The target was the POU-specific domain of human POU domain, class 5, transcription factor 2. The site was a largely helical surface with short connecting loops, and the binder was an antibody Fv made of a heavy chain (HC) and a light chain (LC).

Target sequence: DISGILKELQQLAKELRQKRLSLGYSQADVGIAVGALFGKVLSQTTICRFEAQQLSVANMWKLRPLLKKWLKEVE

Starting Fv sequence: VH: QVQLVQSGAEVKKPGSSVKVSCKASGYTSKVDAFSWVRQAPGQGLEYLGYIVPETGFTNYNDKFKGRVTITADKSTSTAYMELSSLRSEDTAVYYCARHNVLSIYNLELVWGQGTMVTVSS VL: DVVMTQSPLSLPVTLGQPASISCRSSQSLLRSNGQNVLYWFQQRPGQSPRRLIYKGSNRASGVPDRFSGSGSGTDFTLKISRVEAEDVGVYYCMQASEGTFTFGQGTKLEIK

The two are predicted to dock like this:
Amino acid sequence: DISGILKELQQLAKELRQKRLSLGYSQADVGIAVGALFGKVLSQTTICRFEAQQLSVANMWKLRPLLKKWLKEVE
Amino acid sequence: QVQLVQSGAEVKKPGSSVKVSCKASGYTSKVDAFSWVRQAPGQGLEYLGYIVPETGFTNYNDKFKGRVTITADKSTSTAYMELSSLRSEDTAVYYCARHNVLSIYNLELVWGQGTMVTVSS
Amino acid sequence: DVVMTQSPLSLPVTLGQPASISCRSSQSLLRSNGQNVLYWFQQRPGQSPRRLIYKGSNRASGVPDRFSGSGSGTDFTLKISRVEAEDVGVYYCMQASEGTFTFGQGTKLEIK
């Protein structure tokens, strides 16, 4: 269901930005924290584009589990 | 509660390599990072990089790019720092320090005792 | 890259007198949550560094209240209200952000 996927990604992008700002993380800090948790760094630009929903749906869906895990770990 | 014990002092010739160990005892977690910081005689502290042993993730100071390699052995709770192509300027006390990689505002560093590395011809 | 600049680099002080150490960052250390990623460390002669202050102004556990940190953004100050003999050592400011640590040059505090 493409509609449900788009809604979920939009909600995650909003949650990511809100939580990141409340914790005082820069976009680069999030990318490095994902690197520490999963062994793969995400660039500041990638985090920026995810938050702005300026990545393809496929790319956002790939990154979703990494960013959800980070959100859970910093909770 | 966590204690860090480093390997003993080393004397090395220019052009060689040194590998310093840092063994942790006590509780560790999957988000622990082990940082390396050095201090040349009479000089300040200089960050080299860190490793997260759980994932093998490393982050290096660009100044040391190509010369420093940081590794870890989870089974022995030991982190290692290897510095290659040694020069006299690399003479320093090398410290390891443990911290939580996700704690950027309340960074609690547990420091090892330091390892003196002397590079002389 | 963030540059951290301390002044003075050498600080002779009479016992019982106040001491003040300045730290300046090339980039703001103030984050979106209103907190600064700024630390102060003390290194006594022959010892490993010890954390004194985090978030620019919060004393670490076990640090005497004669130590205080202040400032925000790019300018920070460590103050010792009355210097004691045990305070001899080198003091460092440090920033921790974007996966790296950057130390100031250090300020050597001596009793004259």

Residues were numbered sequentially along each chain, without an antibody numbering scheme. The site took in helical target residues within R20–L23, A28–F38 and K69–V74, along with loop residues G24–S26, G39 and V41. All structures were predicted, and every effect on binding was judged from a model's assessment of the interface rather than measured. Each trial was compared with the parent sequence, meaning the best design up to that point.

## Trial 1: LC N58T

LC N58, in CDR-L2, had no steady contact with the target. Its replacement by threonine was computed to be neutral and was not kept. Threonine made no steady contact either, and gains in HC packing were accompanied by losses in LC contacts.

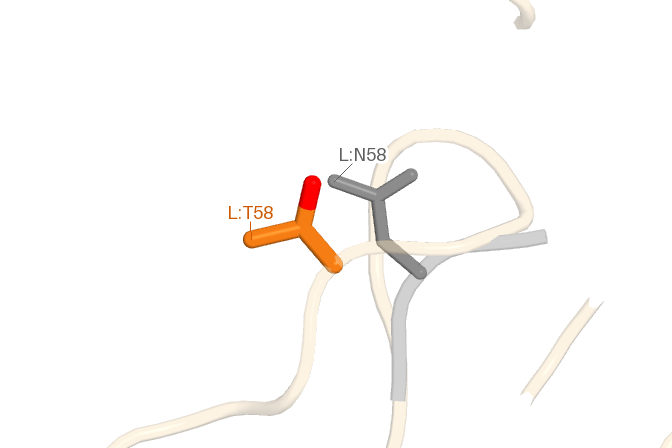
LC N58T, with no target residue near enough to draw; close-ups show old side chains in gray, new ones in orange and target residues in blue. These views use one predicted model apiece and draw its polar contacts as dashes; the text counts only contacts that most of the models share.

## Trial 2: HC L107V

HC L107V shortened a CDR-H3 side chain that did not consistently reach the target. The computed effect was neutral, leaving the parent sequence unchanged. Valine also stayed off the target, which probably explained the indifference.

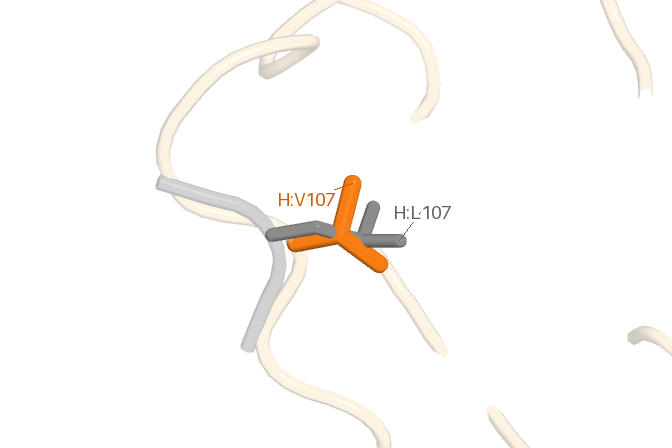
HC L107V, with no target residue near enough to draw.

## Trial 3: HC F34Y and I104L

HC F34Y altered a CDR-H1 residue without steady target contacts, while HC I104L altered a CDR-H3 residue resting against target Y25. The pair was computed to be neutral and was set aside. HC Y34 remained out of contact, and HC L104 only grazed target G24 and D29. Some packing against target A33 and A36 also disappeared; the effects of the two replacements could not be separated.

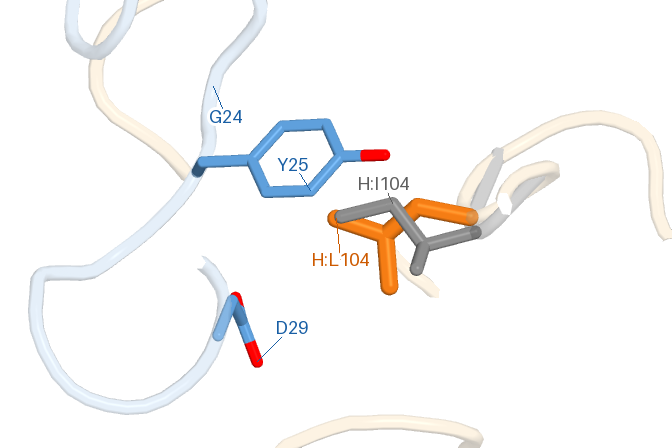
HC I104L with target G24, Y25 and D29.

## Trial 4: HC L102M

HC L102, in CDR-H3, hydrogen-bonded through its backbone to target Y25 and packed against target A33. Methionine was computed to make no appreciable difference, so leucine stayed. HC M102 preserved the hydrogen bond and lay against target L37 instead, apparently trading one hydrophobic contact for a comparable one.

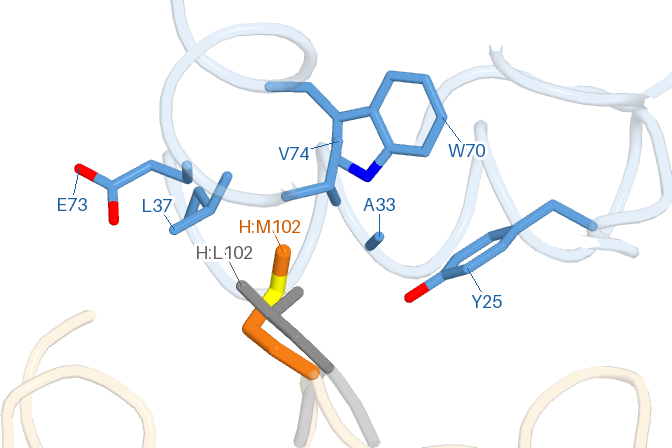
HC L102M with target Y25, A33, L37, W70, E73 and V74.

## Trial 5: HC Y105F

HC Y105F removed the hydroxyl from a CDR-H3 tyrosine that lay against target G24 and hydrogen-bonded to its backbone. This replacement was computed to be favorable and entered the parent sequence. Phenylalanine retained the packing without the hydrogen bond. A hydroxyl must shed water to enter an interface, and this one's bond may not have repaid that cost.

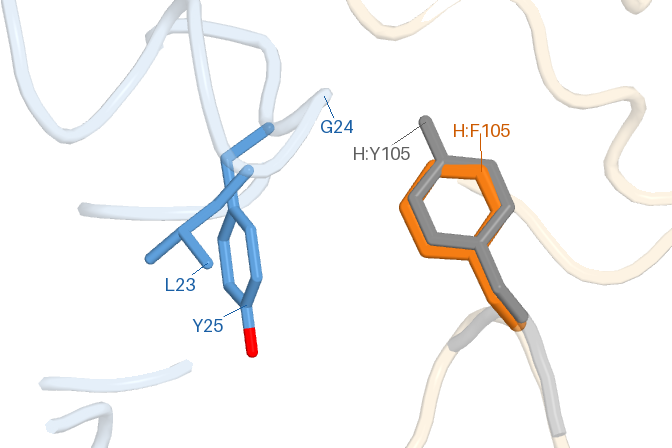
HC Y105F with target L23, G24 and Y25.

## Trial 6: LC S97D

LC S97, in CDR-L3, made only glancing contact with target D29. Aspartate here was computed to be unfavorable and was discarded. Its carboxylate sat close to that of target D29, making charge repulsion the likely cause. The neighboring LC E98 also lost its hydrogen bond to target S26.

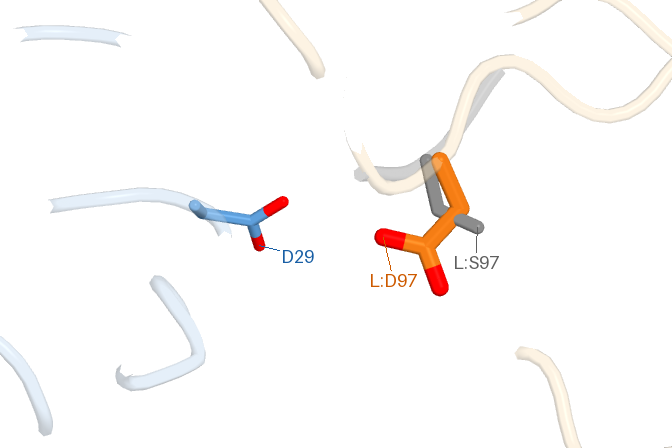
LC S97D with target D29.

## Trial 7: HC L102E

HC L102E put an acid in place of the leucine that contacted target Y25 and A33. The result was computed to be neutral, and the parent sequence stood. Glutamate kept the backbone hydrogen bond to target Y25 but approached the like-charged target E73. Added HC packing against target L37, G39 and V41 may have offset the repulsion, and the backbone bond may have mattered more than the side chain.

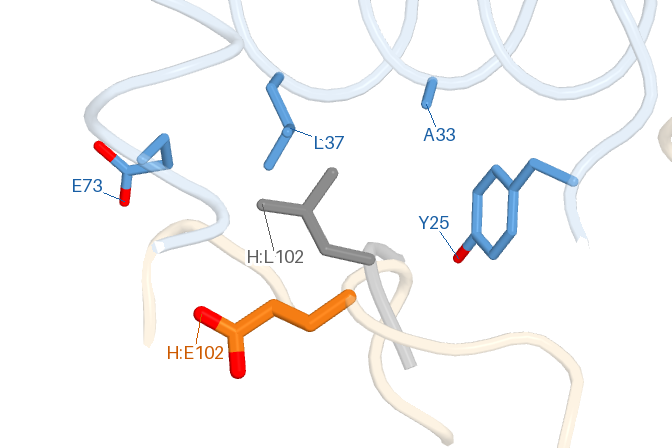
HC L102E with target Y25, A33, L37 and E73.

## Trial 8: HC I104L and F105L

Leucine replaced both HC I104, which packed against target Y25, and HC F105, which packed against target G24. Together they were computed to be favorable, and both were carried forward. HC L104 maintained the contact with target Y25, whereas HC L105 merely brushed target L23. HC F57 gained packing against target V41 and HC L102 against target E73, while LC N33 moved its hydrogen bond from the backbone of target L23 to that of S22.

Removing the aromatic ring may have let the surrounding loops settle differently. Neither replacement was tested alone, however, so the credit belonged to the pair.

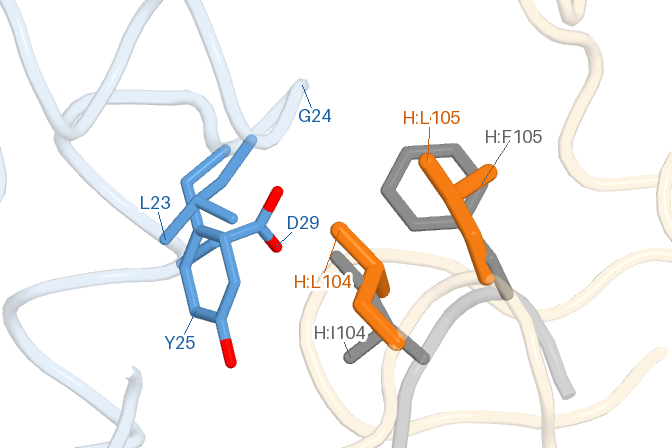
HC I104L and F105L with target L23, G24, Y25 and D29.

## Trial 9: LC N58T

LC N58T was tried in the updated parent sequence, where the asparagine still lacked a steady target contact. It was computed to be slightly favorable and was retained. Threonine remained away from the target, and LC N33 lost its packing against target G24. The contacts did not explain the small gain.

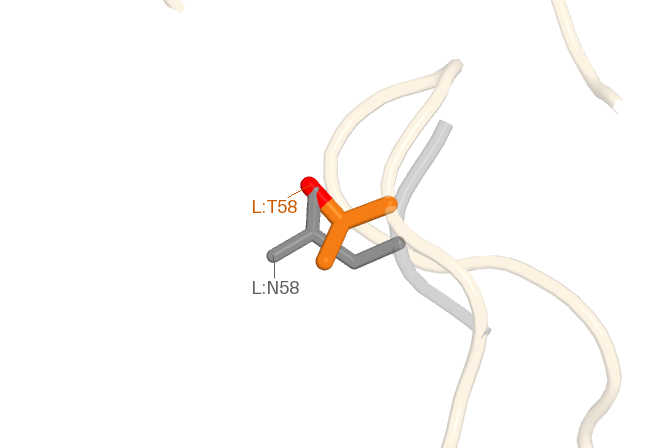
LC N58T, with no target residue near enough to draw.

## Trial 10: HC K30S

HC K30, in CDR-H1, formed a salt bridge with target E73 while lying near the like-charged target K69. Replacing it with serine was computed to be unfavorable, so lysine remained. Serine made no steady contact, and the contacts of HC L102 with target V74 and LC E98 with target D29 also lapsed. The salt bridge had probably been worth more than any relief from repulsion.

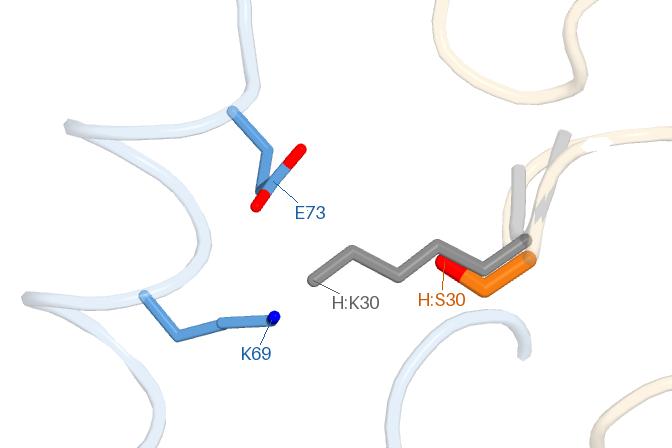
HC K30S with target K69 and E73.

## Trial 11: HC S103I and LC S97L

HC S103I and LC S97L enlarged serines in CDR-H3 and CDR-L3 that lightly touched target Y25 and D29, respectively. The combination was computed to be neutral and was not adopted. Both new side chains remained marginal to the interface, suggesting that their hydrophobic bulk found little to cover. At target D29, packing from HC L104 appeared and a salt bridge from LC R31 was lost.

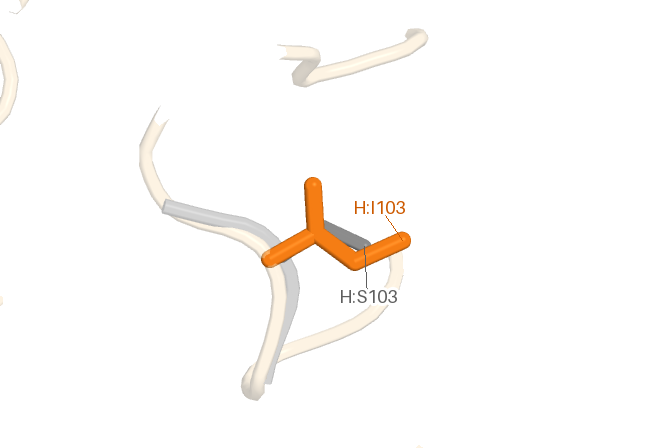
HC S103I, with no target residue near enough to draw.

## Trial 12: HC T55I

HC T55, in CDR-H2, hydrogen-bonded to the backbone of target A36 and rested against target L37. Isoleucine was computed to be strongly unfavorable and was rejected. It touched target G35, A36, G39 and V41 but had no hydroxyl for the hydrogen bond. HC F57 lost its packing against target G35 and A36, and HC V101 lost its own against A36. The larger side chain seemed both to remove a polar anchor and to displace its neighbors.

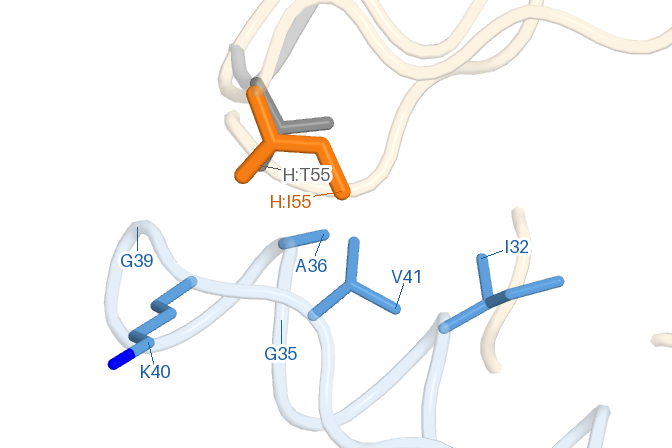
HC T55I, with the old binder overlaid on the new pose, beside target I32, G35, A36, G39, K40 and V41.

## Trial 13: HC F57V

HC F57V replaced a CDR-H2 ring that spread across target G35, A36, G39 and V41. The computed effect was slightly unfavorable, and phenylalanine was kept. Valine reached only target G39 and was probably too small to cover this glycine- and alanine-rich surface. New packing from HC T55 against target F38 and G39 may have softened the loss.

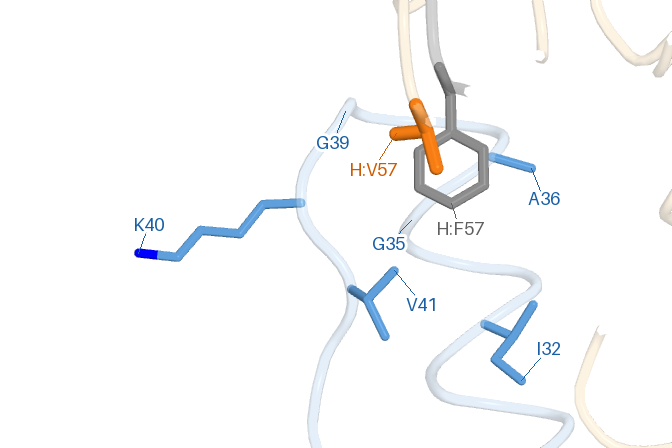
HC F57V with target I32, G35, A36, G39, K40 and V41.

## Trial 14: LC N33H

LC N33, in CDR-L1, sat against target S22 and hydrogen-bonded to its backbone. The histidine replacement was computed to be unfavorable and was dropped. It preserved the packing but not the bond, and adjacent LC S32 lost its bond to the backbone of target L21. The ring likely disturbed the geometry of both bonds, which extra packing by HC L104 and L105 did not appear to make up for.

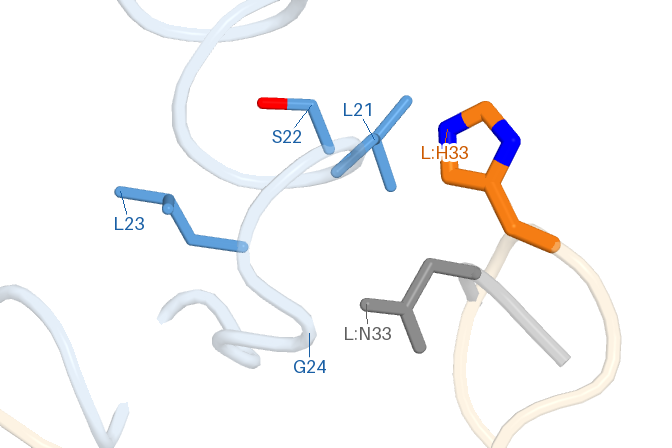
LC N33H with target L21, S22, L23 and G24.

## Trial 15: HC V52M

HC V52M lengthened a CDR-H2 side chain that only skimmed target A36. It was computed to be unfavorable, and the parent sequence kept valine. Methionine packed against target A36, but HC L102 lost contact with target A33. The added bulk may have gained its contact at the expense of CDR-H3 fit.

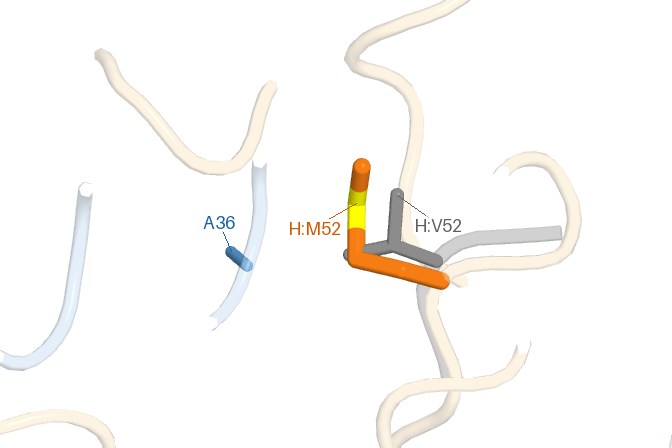
HC V52M with target A36.

## Final design and target preferences

The best design was that of trial 9, which differed from the start by HC I104L, HC Y105L and LC N58T.

Final Fv sequence: VH: QVQLVQSGAEVKKPGSSVKVSCKASGYTSKVDAFSWVRQAPGQGLEYLGYIVPETGFTNYNDKFKGRVTITADKSTSTAYMELSSLRSEDTAVYYCARHNVLSLLNLELVWGQGTMVTVSS VL: DVVMTQSPLSLPVTLGQPASISCRSSQSLLRSNGQNVLYWFQQRPGQSPRRLIYKGSTRASGVPDRFSGSGSGTDFTLKISRVEAEDVGVYYCMQASEGTFTFGQGTKLEIK

It was computed to be far more favorable than the starting Fv, although its interface was predicted with only moderate confidence.

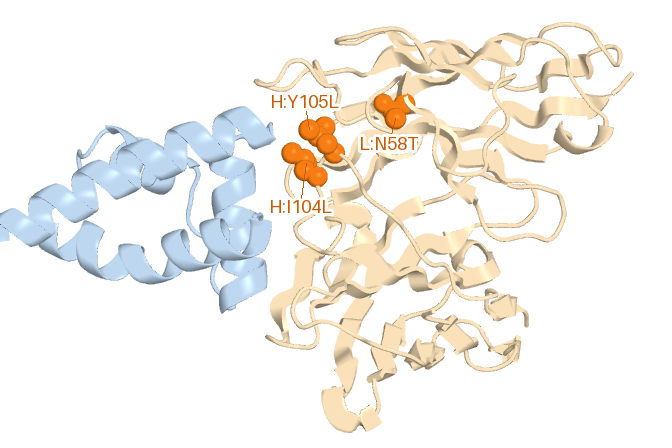
The final complex, with the target in pale blue, the binder in pale orange and side chains that differ from the start as orange spheres.

The predictions favored a close fit over target G35–V41: a small hydrogen-bonding threonine at HC 55, a compact side chain at HC 52 and, more mildly, a broad aromatic ring at HC 57. They also favored lysine at HC 30 to pair with target E73, and asparagine at LC 33, beside LC S32, to bond with the backbone of target L21 and S22. In CDR-H3, HC 102 contributed a backbone bond to target Y25 and tolerated leucine, methionine or glutamate. Phenylalanine was preferred to tyrosine at HC 105, and leucines at both HC 104 and 105 were better still. The predictions argued against an acid at LC 97 facing target D29, extra bulk around target A36, and giving up the hydrogen bonds of HC T55 or LC N33 for larger side chains.